Student: The target is the bacterial lichenan-specific phosphotransferase enzyme IIA component: MSVEEISFQIILYGGNARTLAMEAMKHAKASEFELAEQKIEEANEEMSKAHRYQTDLIQGEIRGEEVELRLLLIHAQDHLMNAITVIDLAQEVIELHKKINLSKGDYYVKS

The starting minibinder is: DEELDRARRRFEEKRRRYEELRARAEGGGDGEEAYRAARELADAAREVVLVLLPIFSRARKAGDRERLRESRRLLLQTLAVAEEVSDFIANFN

Folding the sequences together gives this model.
């Protein structure tokens, strides 16, 4: 698979992962924690695909394969790093909203 | 390619619907329809990209410069739309 093909894959899967993580935080803000966790799981699945393509690129470079540096590859790295960061922060935000919701719910028992 | 043509028609339909509903939302309407249309457009863009990637790969391996150039153009255009829509979804309140 060429560097250009790898770059398209990383952009696709990395972008999807970031969007899913952002949606997870919106669900958490609305106290929809099961949906928030489902969105994080989906984001992690997409991120695993992007990371696999990134790993293929790095392994090729370790073997001495020349990696053609183009603007598209740089853009793909931006998507990858943004997705990683947003997923990590989204998980923290979800936990904060759970704590906030628990302090509200201590007064009322929900079934 | 019938699969590509079908995927592109669906993508174009979803894009038109998204743009229409986004314009209504910007005019003071409820944004929930625009959000759902954005999700559908993102899915359609993903489908087009996934269908285009094997076509791009085969054109590169075959040395078919015209098909390579055209598939690259379509990939870049589709990904640009996917990126715009993803930003809309991510920033929706």

How does it sit?

Tutor: Its second and third helices lie against a mostly helical surface. Binder V49, L50, L53, F56, L75, L76 and L79 cover a hydrophobic patch around target F8 and L12. At one end, binder R60 and R72 form salt bridges with target E5 and E4; at the other, binder Y35, R39 and I89 meet target E23. All structures and effects on binding here are computed, so treat them as plausible estimates rather than measurements.

Student: Where does the first step, binder change R39F, belong: stronger binder, weaker binder, or no change?

Tutor: Weaker, by prediction. Phenylalanine rests against target T19 and E23 but gives up arginine's salt bridge to E23, and binder Y35 loses its hydrogen bond there too. That acid probably prefers polar partners.

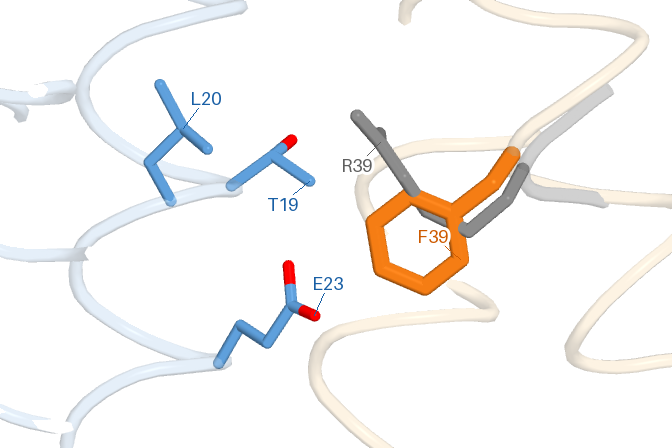
R39F beside target T19, L20 and E23, with the old side chain gray, the new one orange and target residues blue. In every panel, a dashed line is a polar contact in that particular model; the discussion ignores those that don't recur across predictions.

Student: How does R39M with R72P and I89V look for binding?

Tutor: Very poor; predicted binding deteriorates sharply. No reliable pose emerges. Removing both arginines forfeits the bridges to target E23 and E4, proline can disrupt a helix, and valine offers target T19 less surface, but their effects cannot be separated.

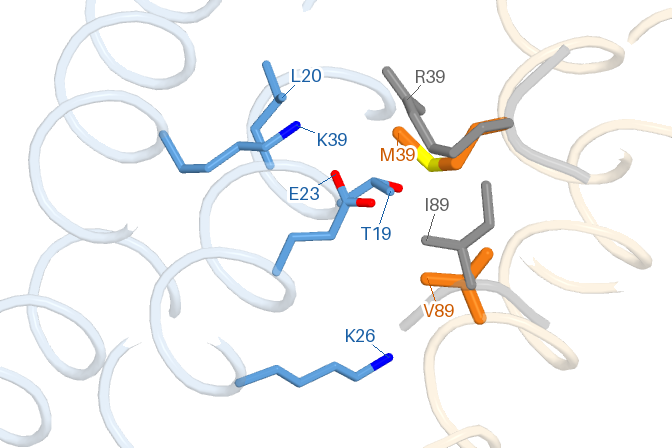
I89V and R39M overlaid on the parent's pose, near target T19, E23 and K26.

Student: Were the binder to carry Y35A, L53Q and R60K, how would it fare against the parent sequence?

Tutor: Likely worse. Alanine cannot hydrogen-bond to target E23 as tyrosine does. Glutamine trades contact with target F8 for a hydrogen bond to Q9, and lysine, though positive, fails to keep the bridge to target E5. Any of these could matter.

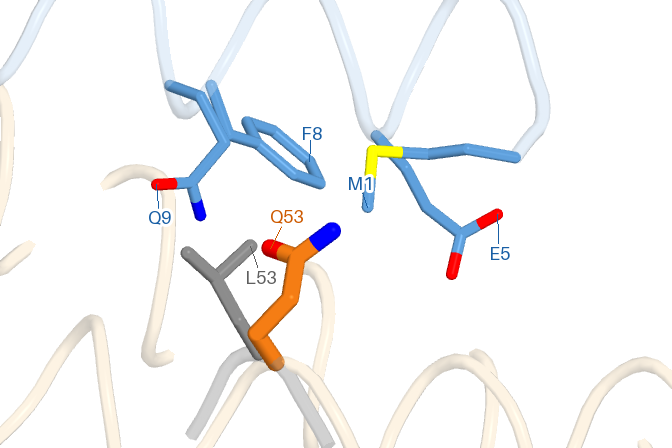
L53Q among target E5, F8 and Q9.

Student: Is binding diminished in the S57I variant?

Tutor: Yes, the predicted loss is large. Serine hydrogen-bonds to target E5, whereas isoleucine only presses against it. A bulky hydrocarbon plausibly makes a poor neighbor for that charge.

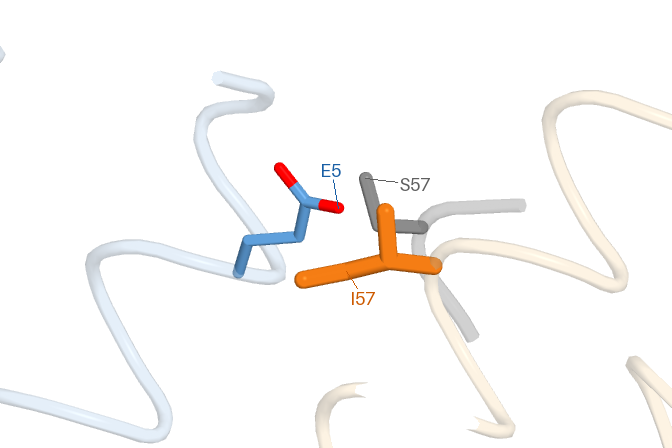
S57I next to target E5.

Student: Would you sort L53W as stronger, weaker or unchanged?

Tutor: Much weaker in the modelling. Leucine fits against target F8 and Q9, while the tryptophan variant has no dependable placement. Its double ring may be too large for the space.

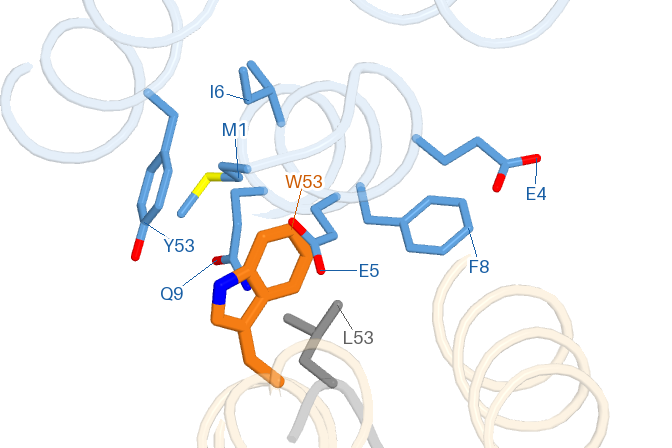
L53W with target E5, F8 and Q9.

Student: How does L75I look?

Tutor: Unremarkable, with computed binding about the same. Both side chains touch target F8, which seems to accept either shape here. The parent sequence keeps leucine.

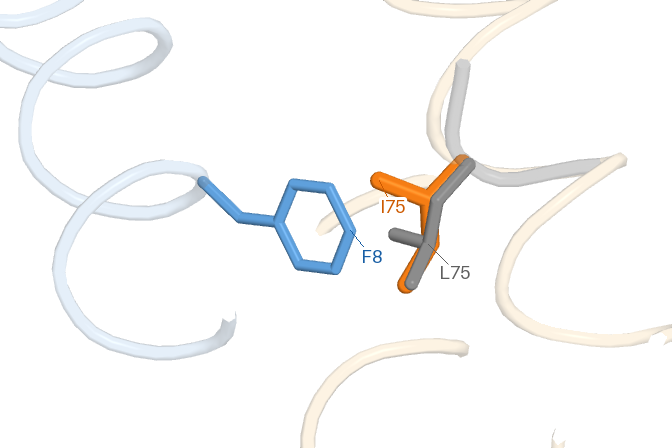
L75I beside target F8.

Student: If the binder carried I89S, how would it compare?

Tutor: Probably worse than the parent sequence. Isoleucine lies on target T19 and E23, and its backbone hydrogen-bonds to target K26. Serine holds no lasting contact, suggesting that bulk helps seat this end of the helix.

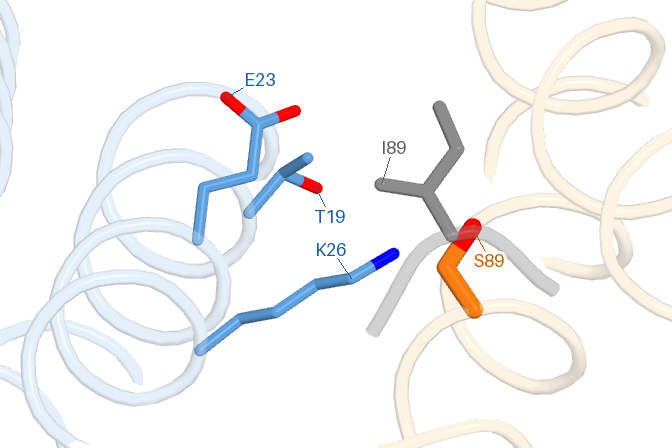
I89S near target T19, E23 and K26.

Student: Does S57N diminish binding?

Tutor: Yes, it is predicted to. Asparagine touches target E5 without reproducing serine's hydrogen bond. Polarity alone seems insufficient, so size or geometry may matter.

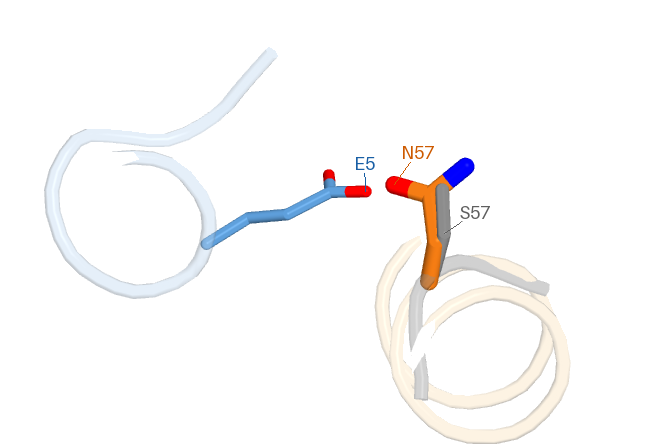
S57N beside target E5.

Student: Which bin takes S57K, E83Q and I89M together: stronger, weaker or no change?

Tutor: Weaker, as computed. Lysine meets target E5 but forms no salt bridge to replace serine's hydrogen bond. Glutamine keeps the bond to target H79 and loses the one to H75. Methionine still covers target T19 and E23, but the backbone bond to K26 goes. No single change can be blamed.

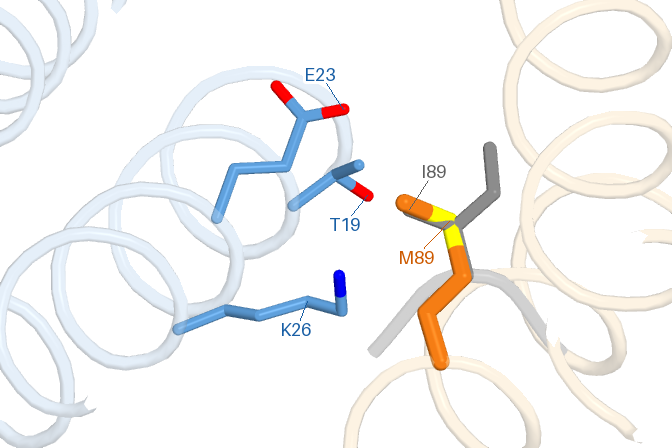
I89M with target T19, E23 and K26.

Student: What is the outlook for R46E, F56Y and L79F?

Tutor: Expected binding falls steeply, and the pose is uncertain. Binder R46 bridges to target E46, so reversing its charge could bring repulsion. Binder F56 and L79 both touch target F8, where larger replacements might crowd.

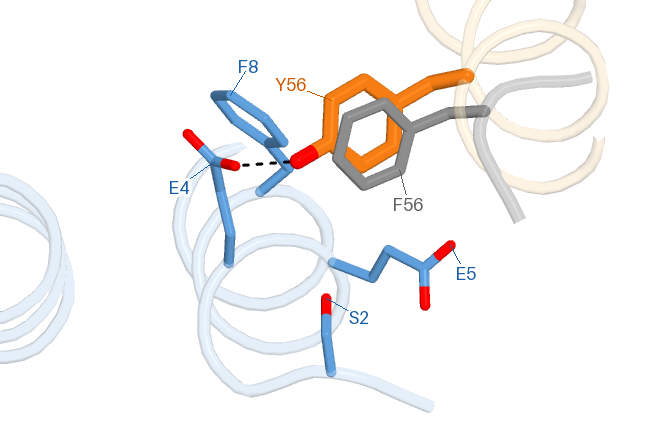
F56Y near target E4, E5 and F8.

Student: Were the binder to carry Y35N, how would it fare?

Tutor: Likely worse than the parent sequence. The shorter asparagine loses tyrosine's hydrogen bond to target E23 and only grazes K26. Binder I89 also comes away from target T19 and E23, so tyrosine's reach may help organize this region.

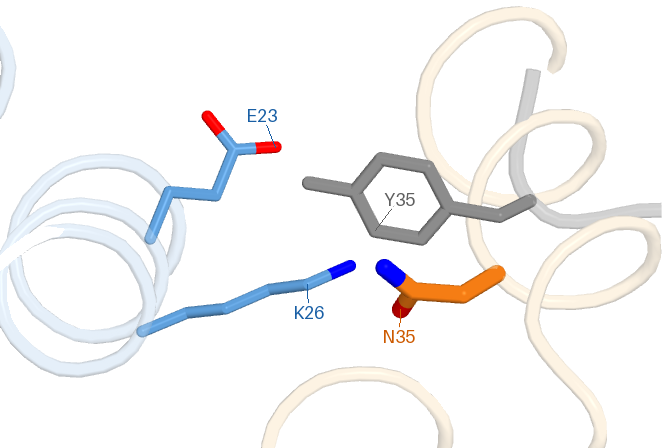
Y35N beside target E23 and K26.

Student: Is binding diminished with R60F, L76F and I89L?

Tutor: Yes, severely in the prediction. With no trustworthy pose, the cause stays open. The step removes the charge that pairs with target E5, adds bulk beside target F8 and reshapes the side chain on target T19.

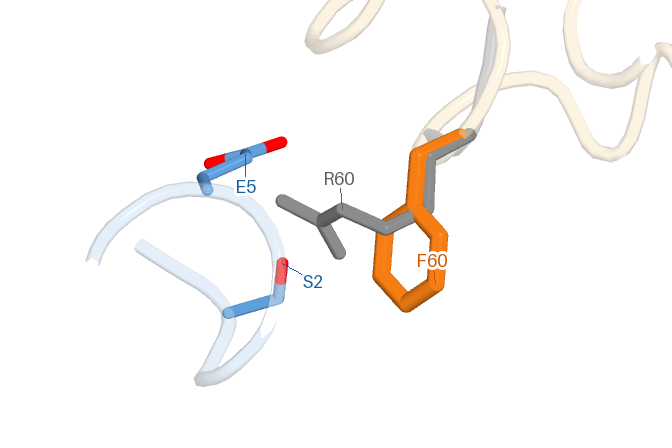
R60F overlaid on the parent's pose, beside target S2 and E5.

Student: Stronger, weaker or unchanged for F56Y, R72H and L75R?

Tutor: Predicted to be far weaker. No convincing complex emerges. Histidine probably cannot maintain the bridge to target E4, while arginine brings a charge, and tyrosine a hydroxyl, toward the nonpolar target F8.

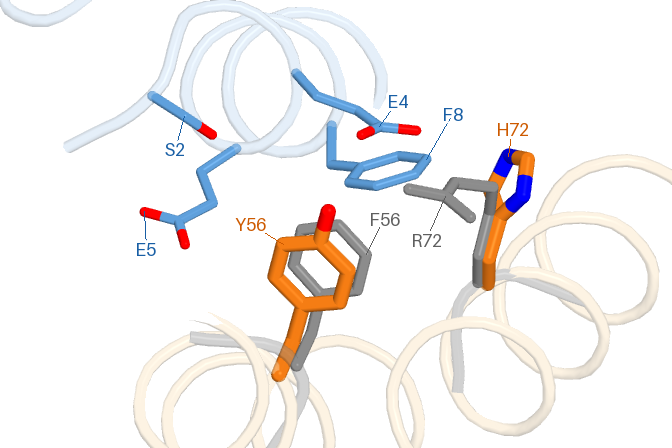
F56Y and R72H overlaid on the parent's pose, near target E4, E5 and F8.

Student: How does S86N look for binding?

Tutor: Promising: predicted binding improves, and this becomes the parent sequence. Serine's hydrogen bond to target T19 gives way to asparagine packing against it. A slightly larger polar group may fill the space better, though the contacts alone don't explain the gain.

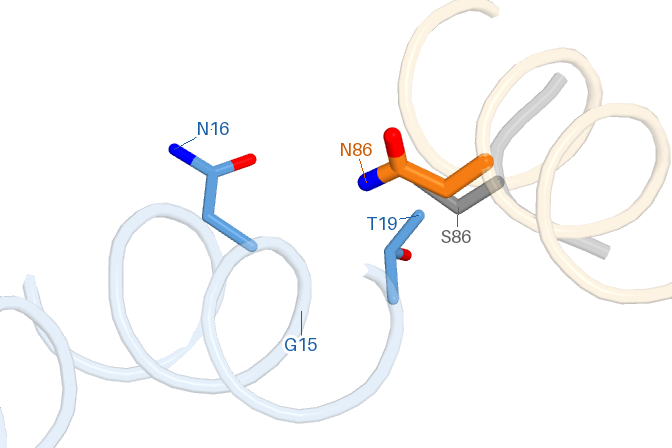
S86N among target G15, N16 and T19.

Student: How would that parent sequence fare with R46Q, E83Q and N86R?

Tutor: Likely far worse. Binder Q46 gains a hydrogen bond to target N16 but lacks the bridge to target E46. Binder Q83 loses the bonds to target H75 and H79. Binder R86 reaches beyond target T19 to the backbone of I11 and L12. This step alone cannot apportion the loss.

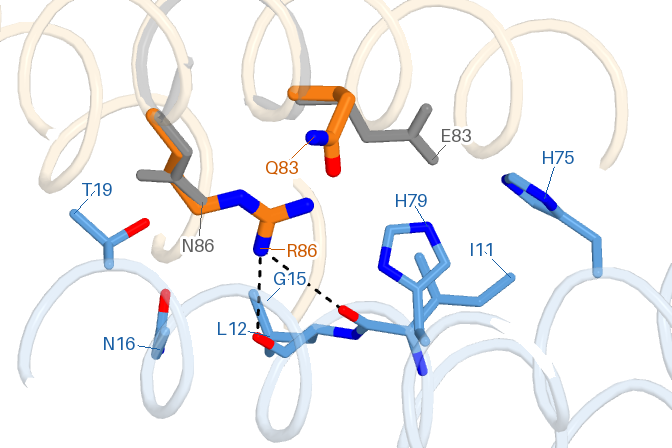
N86R and E83Q with target I11, L12, T19, H75 and H79.

Student: Is binding diminished by N86R alone?

Tutor: Yes, modelled binding drops greatly, so this change suffices for a large loss. Arginine keeps contact with target T19, adds G15, and hydrogen-bonds to N16 and the L12 backbone. Those additions don't explain the drop; perhaps confining a long, charged side chain costs more than they repay.

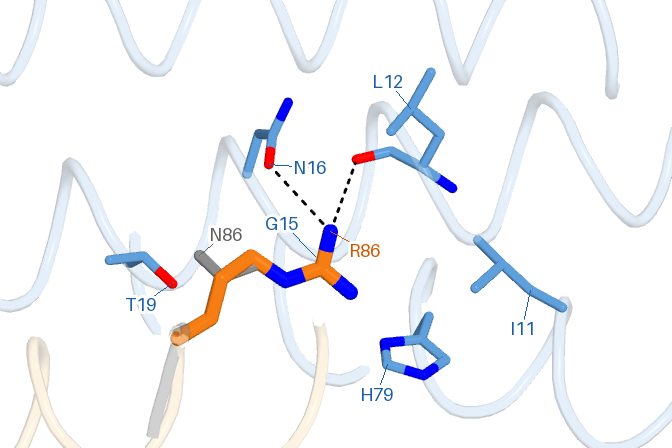
N86R near target L12, G15, N16 and T19.

Student: Sort K14A with N91F and F92P: stronger, weaker or no change?

Tutor: Weaker is the prediction. Binder position 14 has no stable target contact either way. Binder F91 rests on target M22, whereas asparagine only skims K26, but proline loses binder F92's backbone bond to target K26. That loss or an effect on the fold could be responsible.

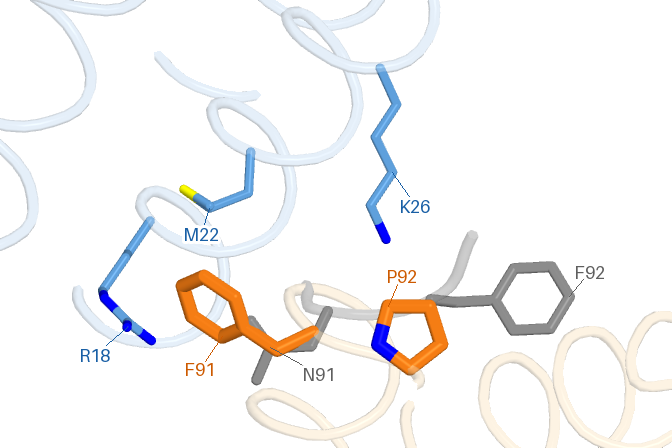
N91F and F92P beside target R18, M22 and K26.

Student: How does L50Q look?

Tutor: Poor; computed binding deteriorates. Leucine sits against target L12, while glutamine merely brushes Y13, presumably leaving the hydrophobic patch less well covered.

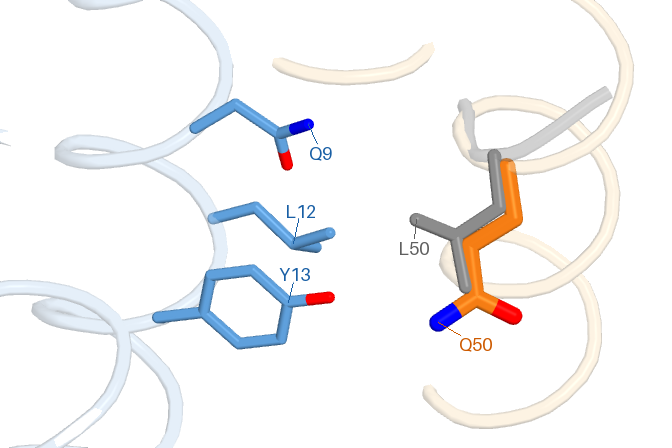
L50Q with target Q9, L12 and Y13.

Student: Were the binder to carry A42S, L53I and P54K, how would it fare?

Tutor: Likely better than the parent sequence, and all three are kept. Serine lightly touches target N16, where alanine has no lasting contact, and isoleucine preserves leucine's packing on target F8 and Q9. Binder position 54 stays off the target, but replacing proline may steady its helix. No change is isolated, and the gain comes despite binder S57 losing its bond to target E5 and binder L76 leaving target F8.

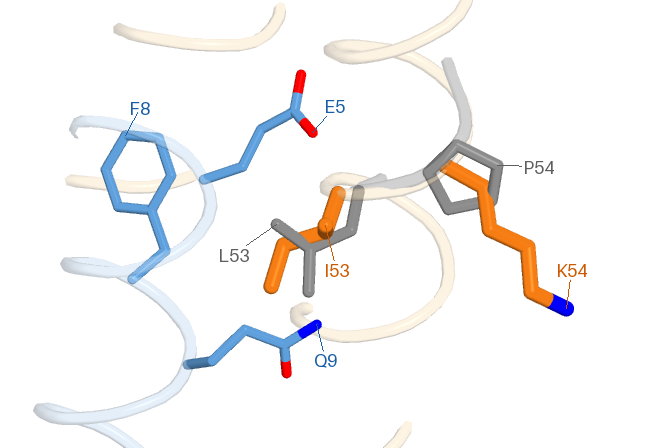
L53I and P54K near target E5, F8 and Q9.

Student: Which design is best overall?

Tutor: The one carrying A42S, L53I, P54K and S86N, predicted to bind far better than the start: DEELDRARRRFEEKRRRYEELRARAEGGGDGEEAYRAARELSDAAREVVLVLIKIFSRARKAGDRERLRESRRLLLQTLAVAEEVNDFIANFN

Its interface is modelled with confidence, and binder N86 now also hydrogen-bonds to target N16.

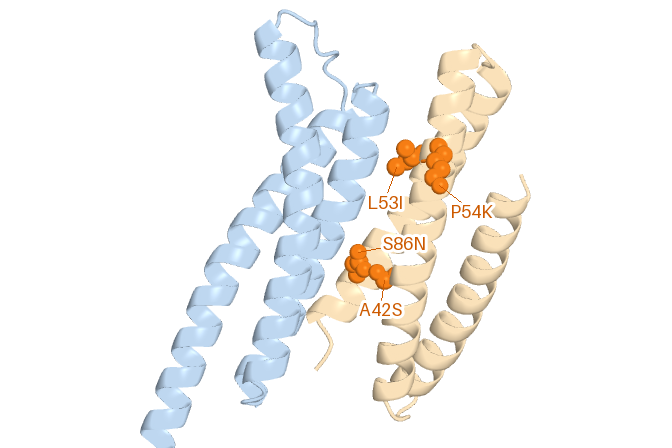
The final complex, with the target pale blue, the binder pale orange and side chains that differ from the start as orange spheres.

Student: So what does this target want from a binder?

Tutor: The predictions favor a hydrophobic center over target F8, I11 and L12, supplied by binder V49, L50, I53, F56, L75 and L79. Leucine or isoleucine suits binder positions 53 and 75.

Around it, they favor complementary charges and hydrogen bonds. Binder R39, R46, R60 and R72 pair with target E23, E46, E5 and E4, respectively. Binder Y35 reaches target E23, and binder E83 meets target H75 and H79. Several of these are altered only in combinations, so their individual worth is uncertain. The binder also does best with a small serine at 57, asparagine at 86 and isoleucine at 89.

They argue against tryptophan at 53, glutamine at 50, larger residues at 57, arginine at 86, short side chains at 35 or 89, and probably proline within the contacting helices. Fit appears to matter more than simply adding contacts.